The target is a DUF4326 domain-containing protein.

Target sequence: MCKVYNLKTDNIPPSAVYCGRGSRFGNPFKIGVDGTRKQVIERFKNEILPTLDVSELKGKDLVCFCKPLPCHCDAILEKANTPTLEI

Starting nanobody, numbered sequentially along its chain: QVQLQESGGGLVQPGGSLRLSCAASGFTSYYSLDYWVRQAPEKGLEWVSVIFDKNGYTYYADSVKGRFTVSRDNAKNTLYLQMNSLKPEDAAQYYCAKFWEDKYGYEEEVRGQGTQVTVSS

All structures and binding changes described here are computed predictions, not measurements.

Problem: What is the expected affinity change for the nanobody mutant L33S+F52Y+F99E?

Solution: A decrease. In the starting design, all three residues rest against target F65, with L33 also touching target L7, F52 target L7 and K8, and F99 target R21. The mutant cannot be placed reliably, possibly because polar replacements suit this largely hydrophobic patch poorly.

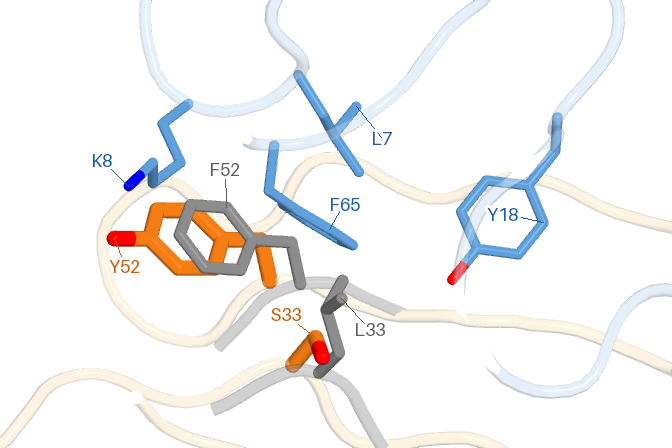
F52Y and L33S near target L7, K8 and F65, with old side chains gray, new ones orange and target residues blue. These views use one predicted model apiece and draw its polar contacts as dashes; some don't hold up in repeat predictions, and the text doesn't count them.

Problem: Does Y31D leave predicted binding unchanged?

Solution: Yes, essentially unchanged. Binder Y31, in CDR1, has no consistent partner, and aspartate only grazes target F65, so the position appears peripheral. The starting design remains the current lead.

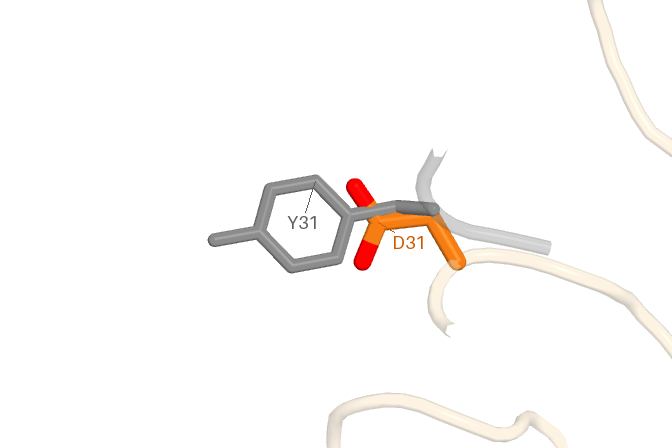
Y31D, with no target residue near enough to draw.

Problem: Is modelled binding enhanced by L33D+Y35A?

Solution: No, greatly diminished. Binder L33 lies against target L7 and F65, and binder Y35 against target R21 and G22. No dependable complex emerges for the mutant. A charge beside hydrophobic side chains and the loss of an aromatic ring could each be costly.

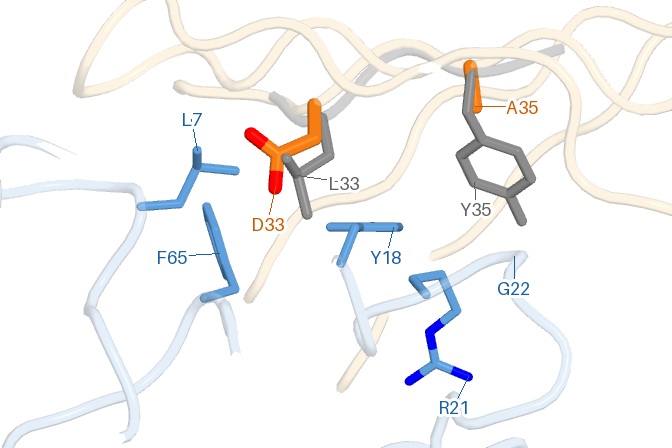
L33D+Y35A overlaid on the earlier design's pose, near target L7, R21, G22 and F65.

Problem: How is affinity expected to change with F52N?

Solution: It falls. The CDR2 phenylalanine contacts target L7, K8 and F65, and with asparagine the binding arrangement becomes uncertain. In the starting design, at least, a polar amide seems unable to stand in for the ring.

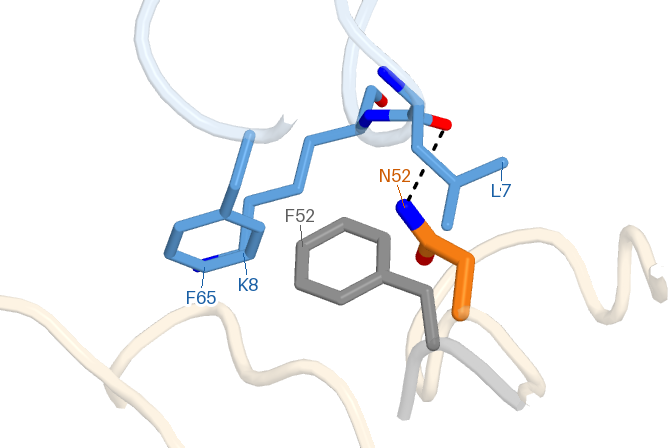
F52N beside target L7, K8 and F65.

Problem: Does Y57N+Y59M+E109D leave computed binding unchanged?

Solution: No, it rises sharply, and this mutant becomes the current lead. Binder Y57 leans on target L7 and I12, whereas asparagine keeps the L7 contact and hydrogen bonds to the target backbone at L7 and D10. Methionine at binder position 59 retains tyrosine's contacts with target I12, Y18 and V63 and adds L7 and V17, suggesting that a flexible chain fits this hydrophobic patch better. Binder D109 trades packing against target R21 for a salt bridge with K30.

Elsewhere, binder V37 meets target G22, binder V50 reaches target L7, and binder N55 bonds to the backbone of target K8. The gain cannot be assigned to any one substitution.

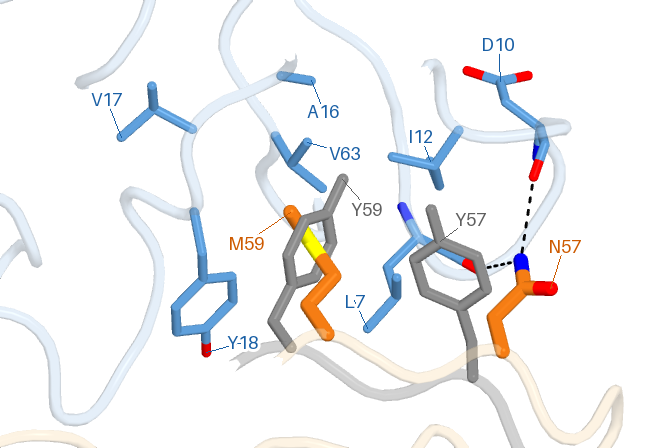
Y59M and Y57N among target L7, D10, I12, V17, Y18 and V63.

Problem: Is Y35N+N57T+G105K predicted to enhance binding?

Solution: No, to weaken it greatly. Binder N35 only brushes target Y18, R21 and G22, where tyrosine packs against the latter two. Binder T57 still touches target L7 but lacks asparagine's backbone hydrogen bonds. Also lost are the contact of binder V37 with target G22, the bond from binder N55 to target L7, and the salt bridge from binder E101 to target R37. New packing by binder K105 and E101, on target G32 and K8 respectively, apparently cannot compensate.

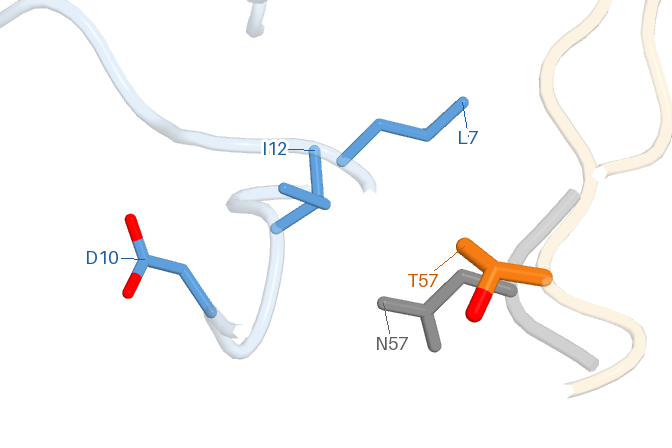
N57T near target L7, D10 and I12.

Problem: What affinity change is expected for V50D+M59F+F99Y?

Solution: A large decrease. In the current lead, V50 and M59 both contact target L7 and Y18, while binder F99 meets target R21 and F65. The mutant has no trustworthy pose. Burying an aspartate and replacing methionine with a rigid ring are plausible penalties, though the added hydroxyl may also matter.

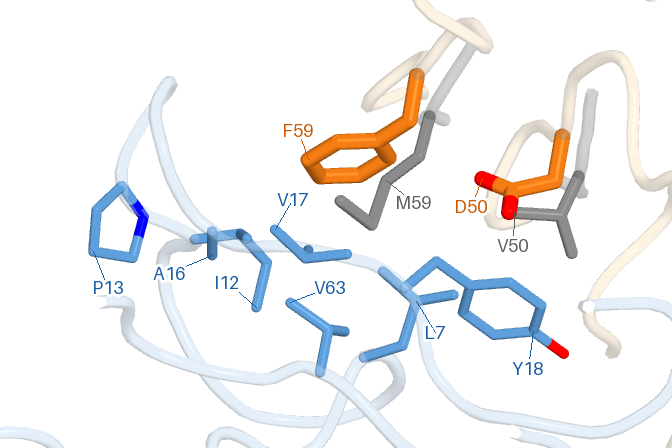
M59F and V50D with target L7, I12, V17, Y18 and V63.

Problem: Does predicted binding stay the same with V50W+F99E+D109Q?

Solution: No, it drops steeply, and the mutant's placement is unresolved. Tryptophan may crowd target L7 and Y18 where valine fits, glutamate removes the ring lying against target R21 and F65, and glutamine lacks the charge that pairs with target K30.

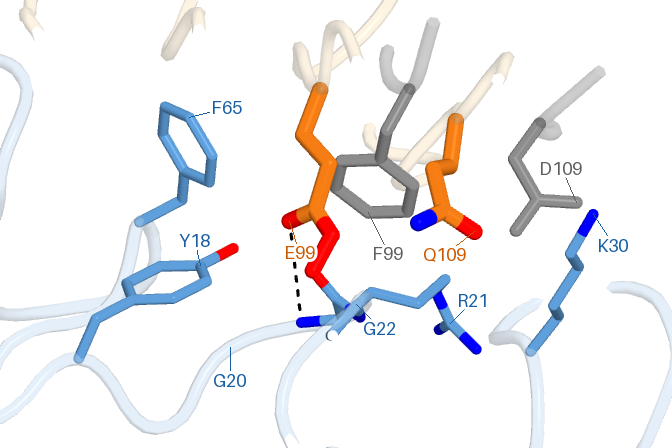
F99E and D109Q near target R21, K30 and F65.

Problem: Is computed binding strengthened by M59L+Y106S?

Solution: No, weakened. Leucine keeps methionine's contacts with target L7, Y18 and V63 but misses I12 and V17. Serine touches target G32, as tyrosine does. The contacts point toward leucine's shorter reach, although the substitutions are not tested separately.

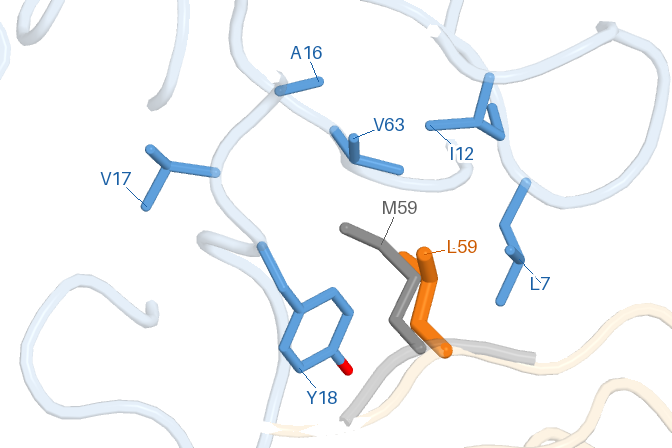
M59L among target L7, I12, V17, Y18 and V63.

Problem: What is the expected effect of Y35W+D109E on affinity?

Solution: A decrease. Tryptophan covers target R21 and G22 just as tyrosine does, and the longer acid at binder position 109 moves its salt bridge from target K30 to R21. These similar contacts do not explain the decline.

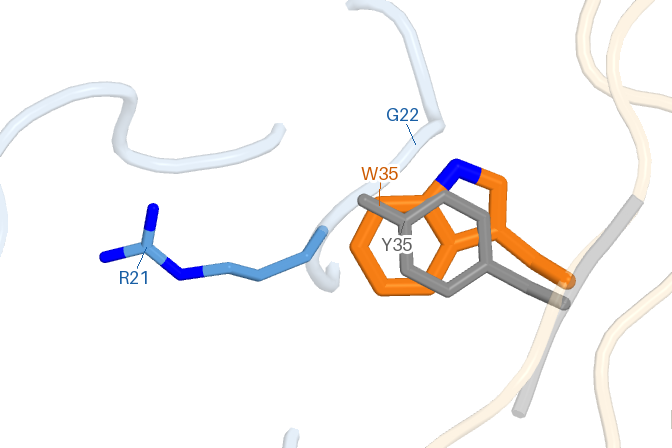
Y35W beside target R21 and G22.

Problem: Does E107K leave modelled binding unchanged?

Solution: No, it falls sharply. Binder E107, in CDR3, forms a salt bridge with target R21, packs against K30 and I31, and hydrogen bonds to the I31 backbone. Lysine retains only the I31 packing and brings a positive charge near target R37, which loses its salt bridge with binder E101. Binder V37 also leaves target G22. This basic region seems to reject the charge reversal.

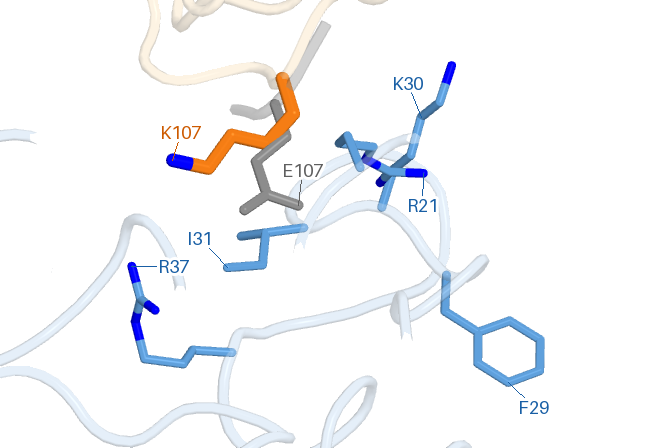
E107K with target R21, K30, I31 and R37.

Problem: Is predicted binding enhanced by D109W?

Solution: No, much diminished. The salt bridge with target K30 gives way to a glancing contact. Binder Y35 and V37 also lose target G22, and binder E107 loses target K30, suggesting that the bulky indole disturbs neighboring packing as well as removing a charge.

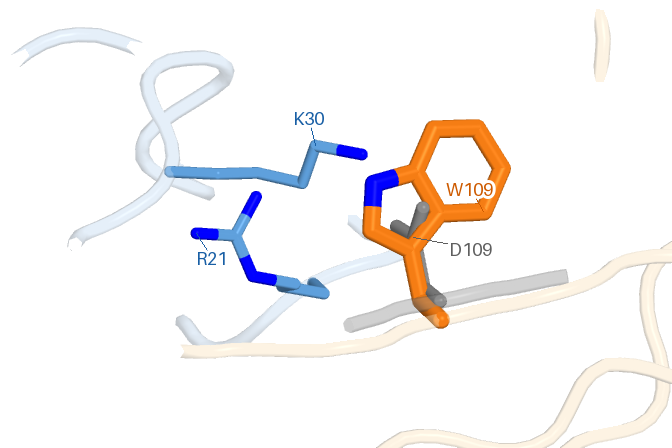
D109W near target R21 and K30.

Problem: What is the expected affinity change for F52S?

Solution: An increase, making this mutant the current lead. Phenylalanine contacts target L7 and K8, and serine only L7. However, binder K54 and N55 now pack against target K8, and binder L33 against target L7, although binder D109 loses its salt bridge with target K30. A very small residue may let CDR2 settle closer. Asparagine, which fares worse in the starting design, is larger and is tested there among different neighbors.

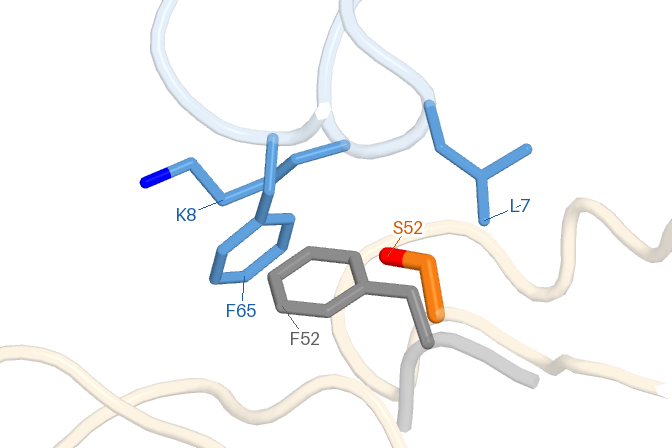
F52S beside target L7, K8 and F65.

Problem: Is computed binding unaffected by F99L+G105R+Y106L?

Solution: No, it goes down. Like the residues they replace, binder L99 meets target R21 and F65, binder R105 skims target I31, and binder L106 touches target G32. Binder D109 even gains salt bridges with target R21 and K30, so the contacts offer no clear reason for the loss.

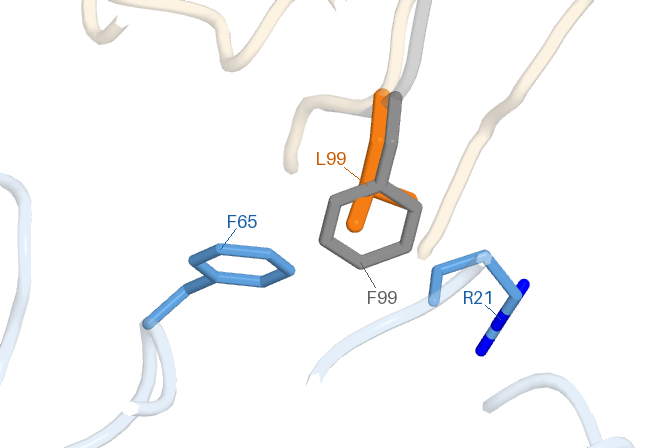
F99L with target R21 and F65.

Problem: Is modelled binding enhanced by L33I+D109E?

Solution: Yes, enhanced, and both substitutions enter the current lead. Isoleucine keeps leucine's contact with target F65 and exchanges L7 for K8. Binder D109 only grazes target R21 and K30, whereas the longer glutamate forms a salt bridge with R21. Binder E101 loses its pairing with target R37. The new bridge may help, but it also appears in the unfavorable Y35W+D109E mutant, so it does not guarantee a gain.

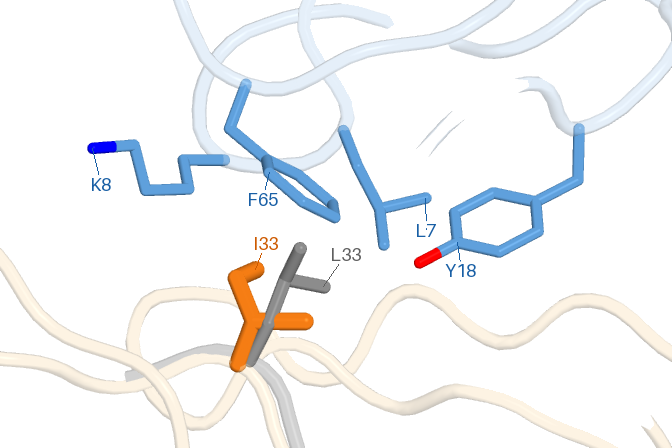
L33I near target L7, K8, Y18 and F65.

Problem: How is F99Q+E107Y+E109W expected to affect affinity?

Solution: It lowers it greatly. Glutamine keeps phenylalanine's contact with target F65 and hydrogen bonds to R21. Tyrosine packs against target I31, F65 and C66 and bonds to the F65 backbone, while tryptophan lies against target R21. Yet both glutamates' salt bridges with target R21 disappear, along with the bonds to the I31 backbone, and the new contacts seem a poor exchange.

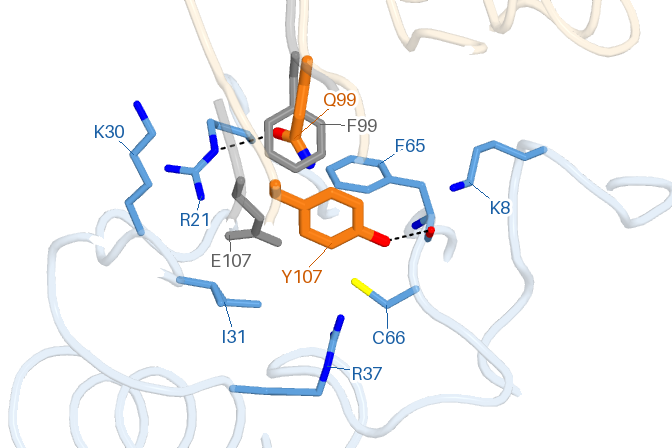
E107Y and F99Q among target R21, I31, F65 and C66.

Problem: Does I33L+M59Y leave predicted binding unchanged?

Solution: No, it declines steeply. Leucine touches target K8 and F65, as isoleucine does. Tyrosine gains packing and a backbone hydrogen bond at target A16 but gives up methionine's contacts with L7 and V17. Binder E107 also loses target K30. A poorer hydrophobic fit at binder position 59 is a plausible cause, though not an isolated one.

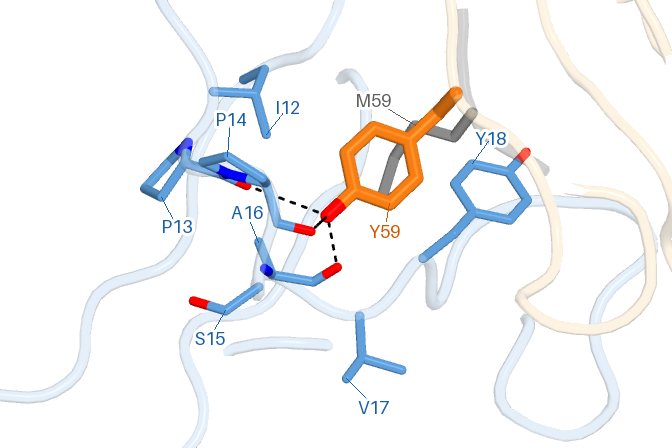
M59Y near target I12, A16, V17 and Y18.

Problem: Is computed binding improved by S52F+M59Y?

Solution: No, greatly reduced. Phenylalanine contacts target K8 instead of serine's partner L7. Tyrosine again misses target L7 and V17, despite bonding to the backbone of P13, P14 and A16. Binder N55 loses its bond to target L7 and its packing on K8, and binder F99 loses target F65. New contacts from binder V50 to target F65 and binder K65 to target P14 apparently fail to offset the looser hold around target L7.

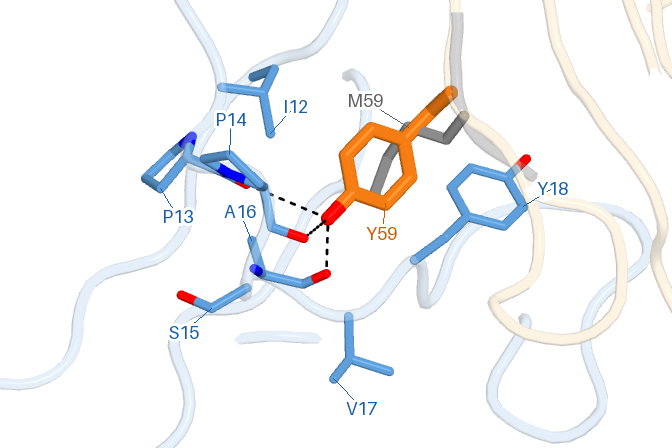
M59Y with target I12, P13, P14, A16 and Y18.

Problem: What is the expected affinity change for S52N+E107D?

Solution: A large decrease. Asparagine keeps serine's contact with target L7 and adds K8, while binder N55 loses its packing on that lysine. Aspartate preserves glutamate's interactions with target R21, K30 and I31. Such modest contact changes leave the size of the drop unexplained.

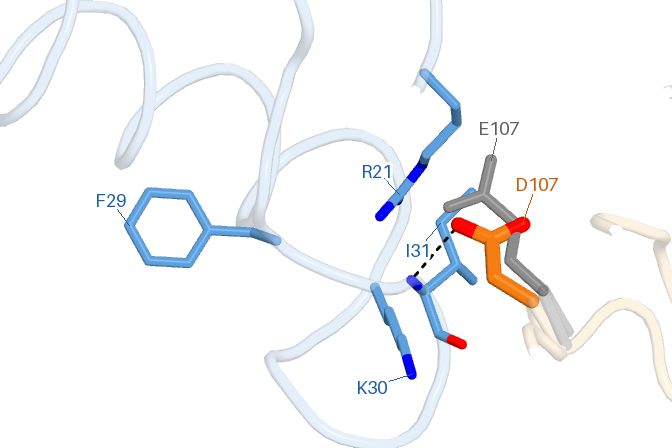
E107D beside target R21, F29, K30 and I31.

The best design overall carries L33I+F52S+Y57N+Y59M, with position 109 back at its original glutamate. It has a confidently modelled interface and is predicted to bind far better than the starting nanobody.

Final sequence: QVQLQESGGGLVQPGGSLRLSCAASGFTSYYSIDYWVRQAPEKGLEWVSVISDKNGNTMYADSVKGRFTVSRDNAKNTLYLQMNSLKPEDAAQYYCAKFWEDKYGYEEEVRGQGTQVTVSS

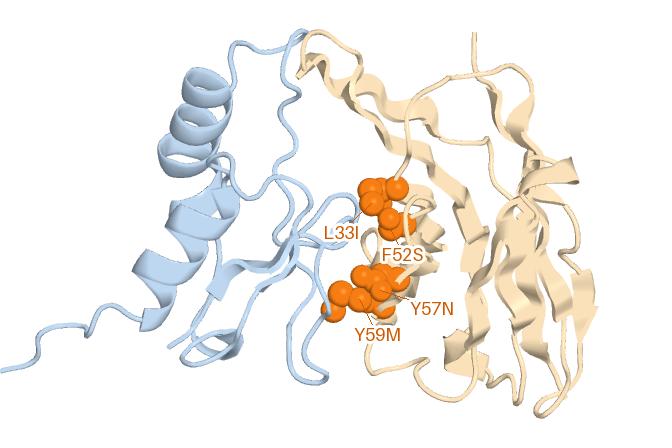
The final complex, with the target pale blue, the binder pale orange and side chains that differ from the start as orange spheres.

The predictions favor a binder that fits closely around target L7 and brings acidic residues to target R21. In CDR2, that means flexible, hydrophobic M59 against target L7, I12, V17, Y18 and V63, with binder N55 and N57 hydrogen bonding to the target backbone and, in that setting, a small serine at 52. In CDR3, it means E107 pairing with target R21 and bonding to the I31 backbone, supported by an acid at binder position 109. Hydrophobic or aromatic binder residues complete the surface: I33 and F99 against target F65, Y35 and W47 around target G22, and V50 against target L7 and Y18.

The predictions disfavor a positive charge at binder position 107, a bulky tryptophan at 109 and asparagine at 52. With less certainty, because the substitutions come in combinations, they also argue against acids at 33, 50 or 99, removing the ring at 35, and replacing M59 with leucine or an aromatic residue.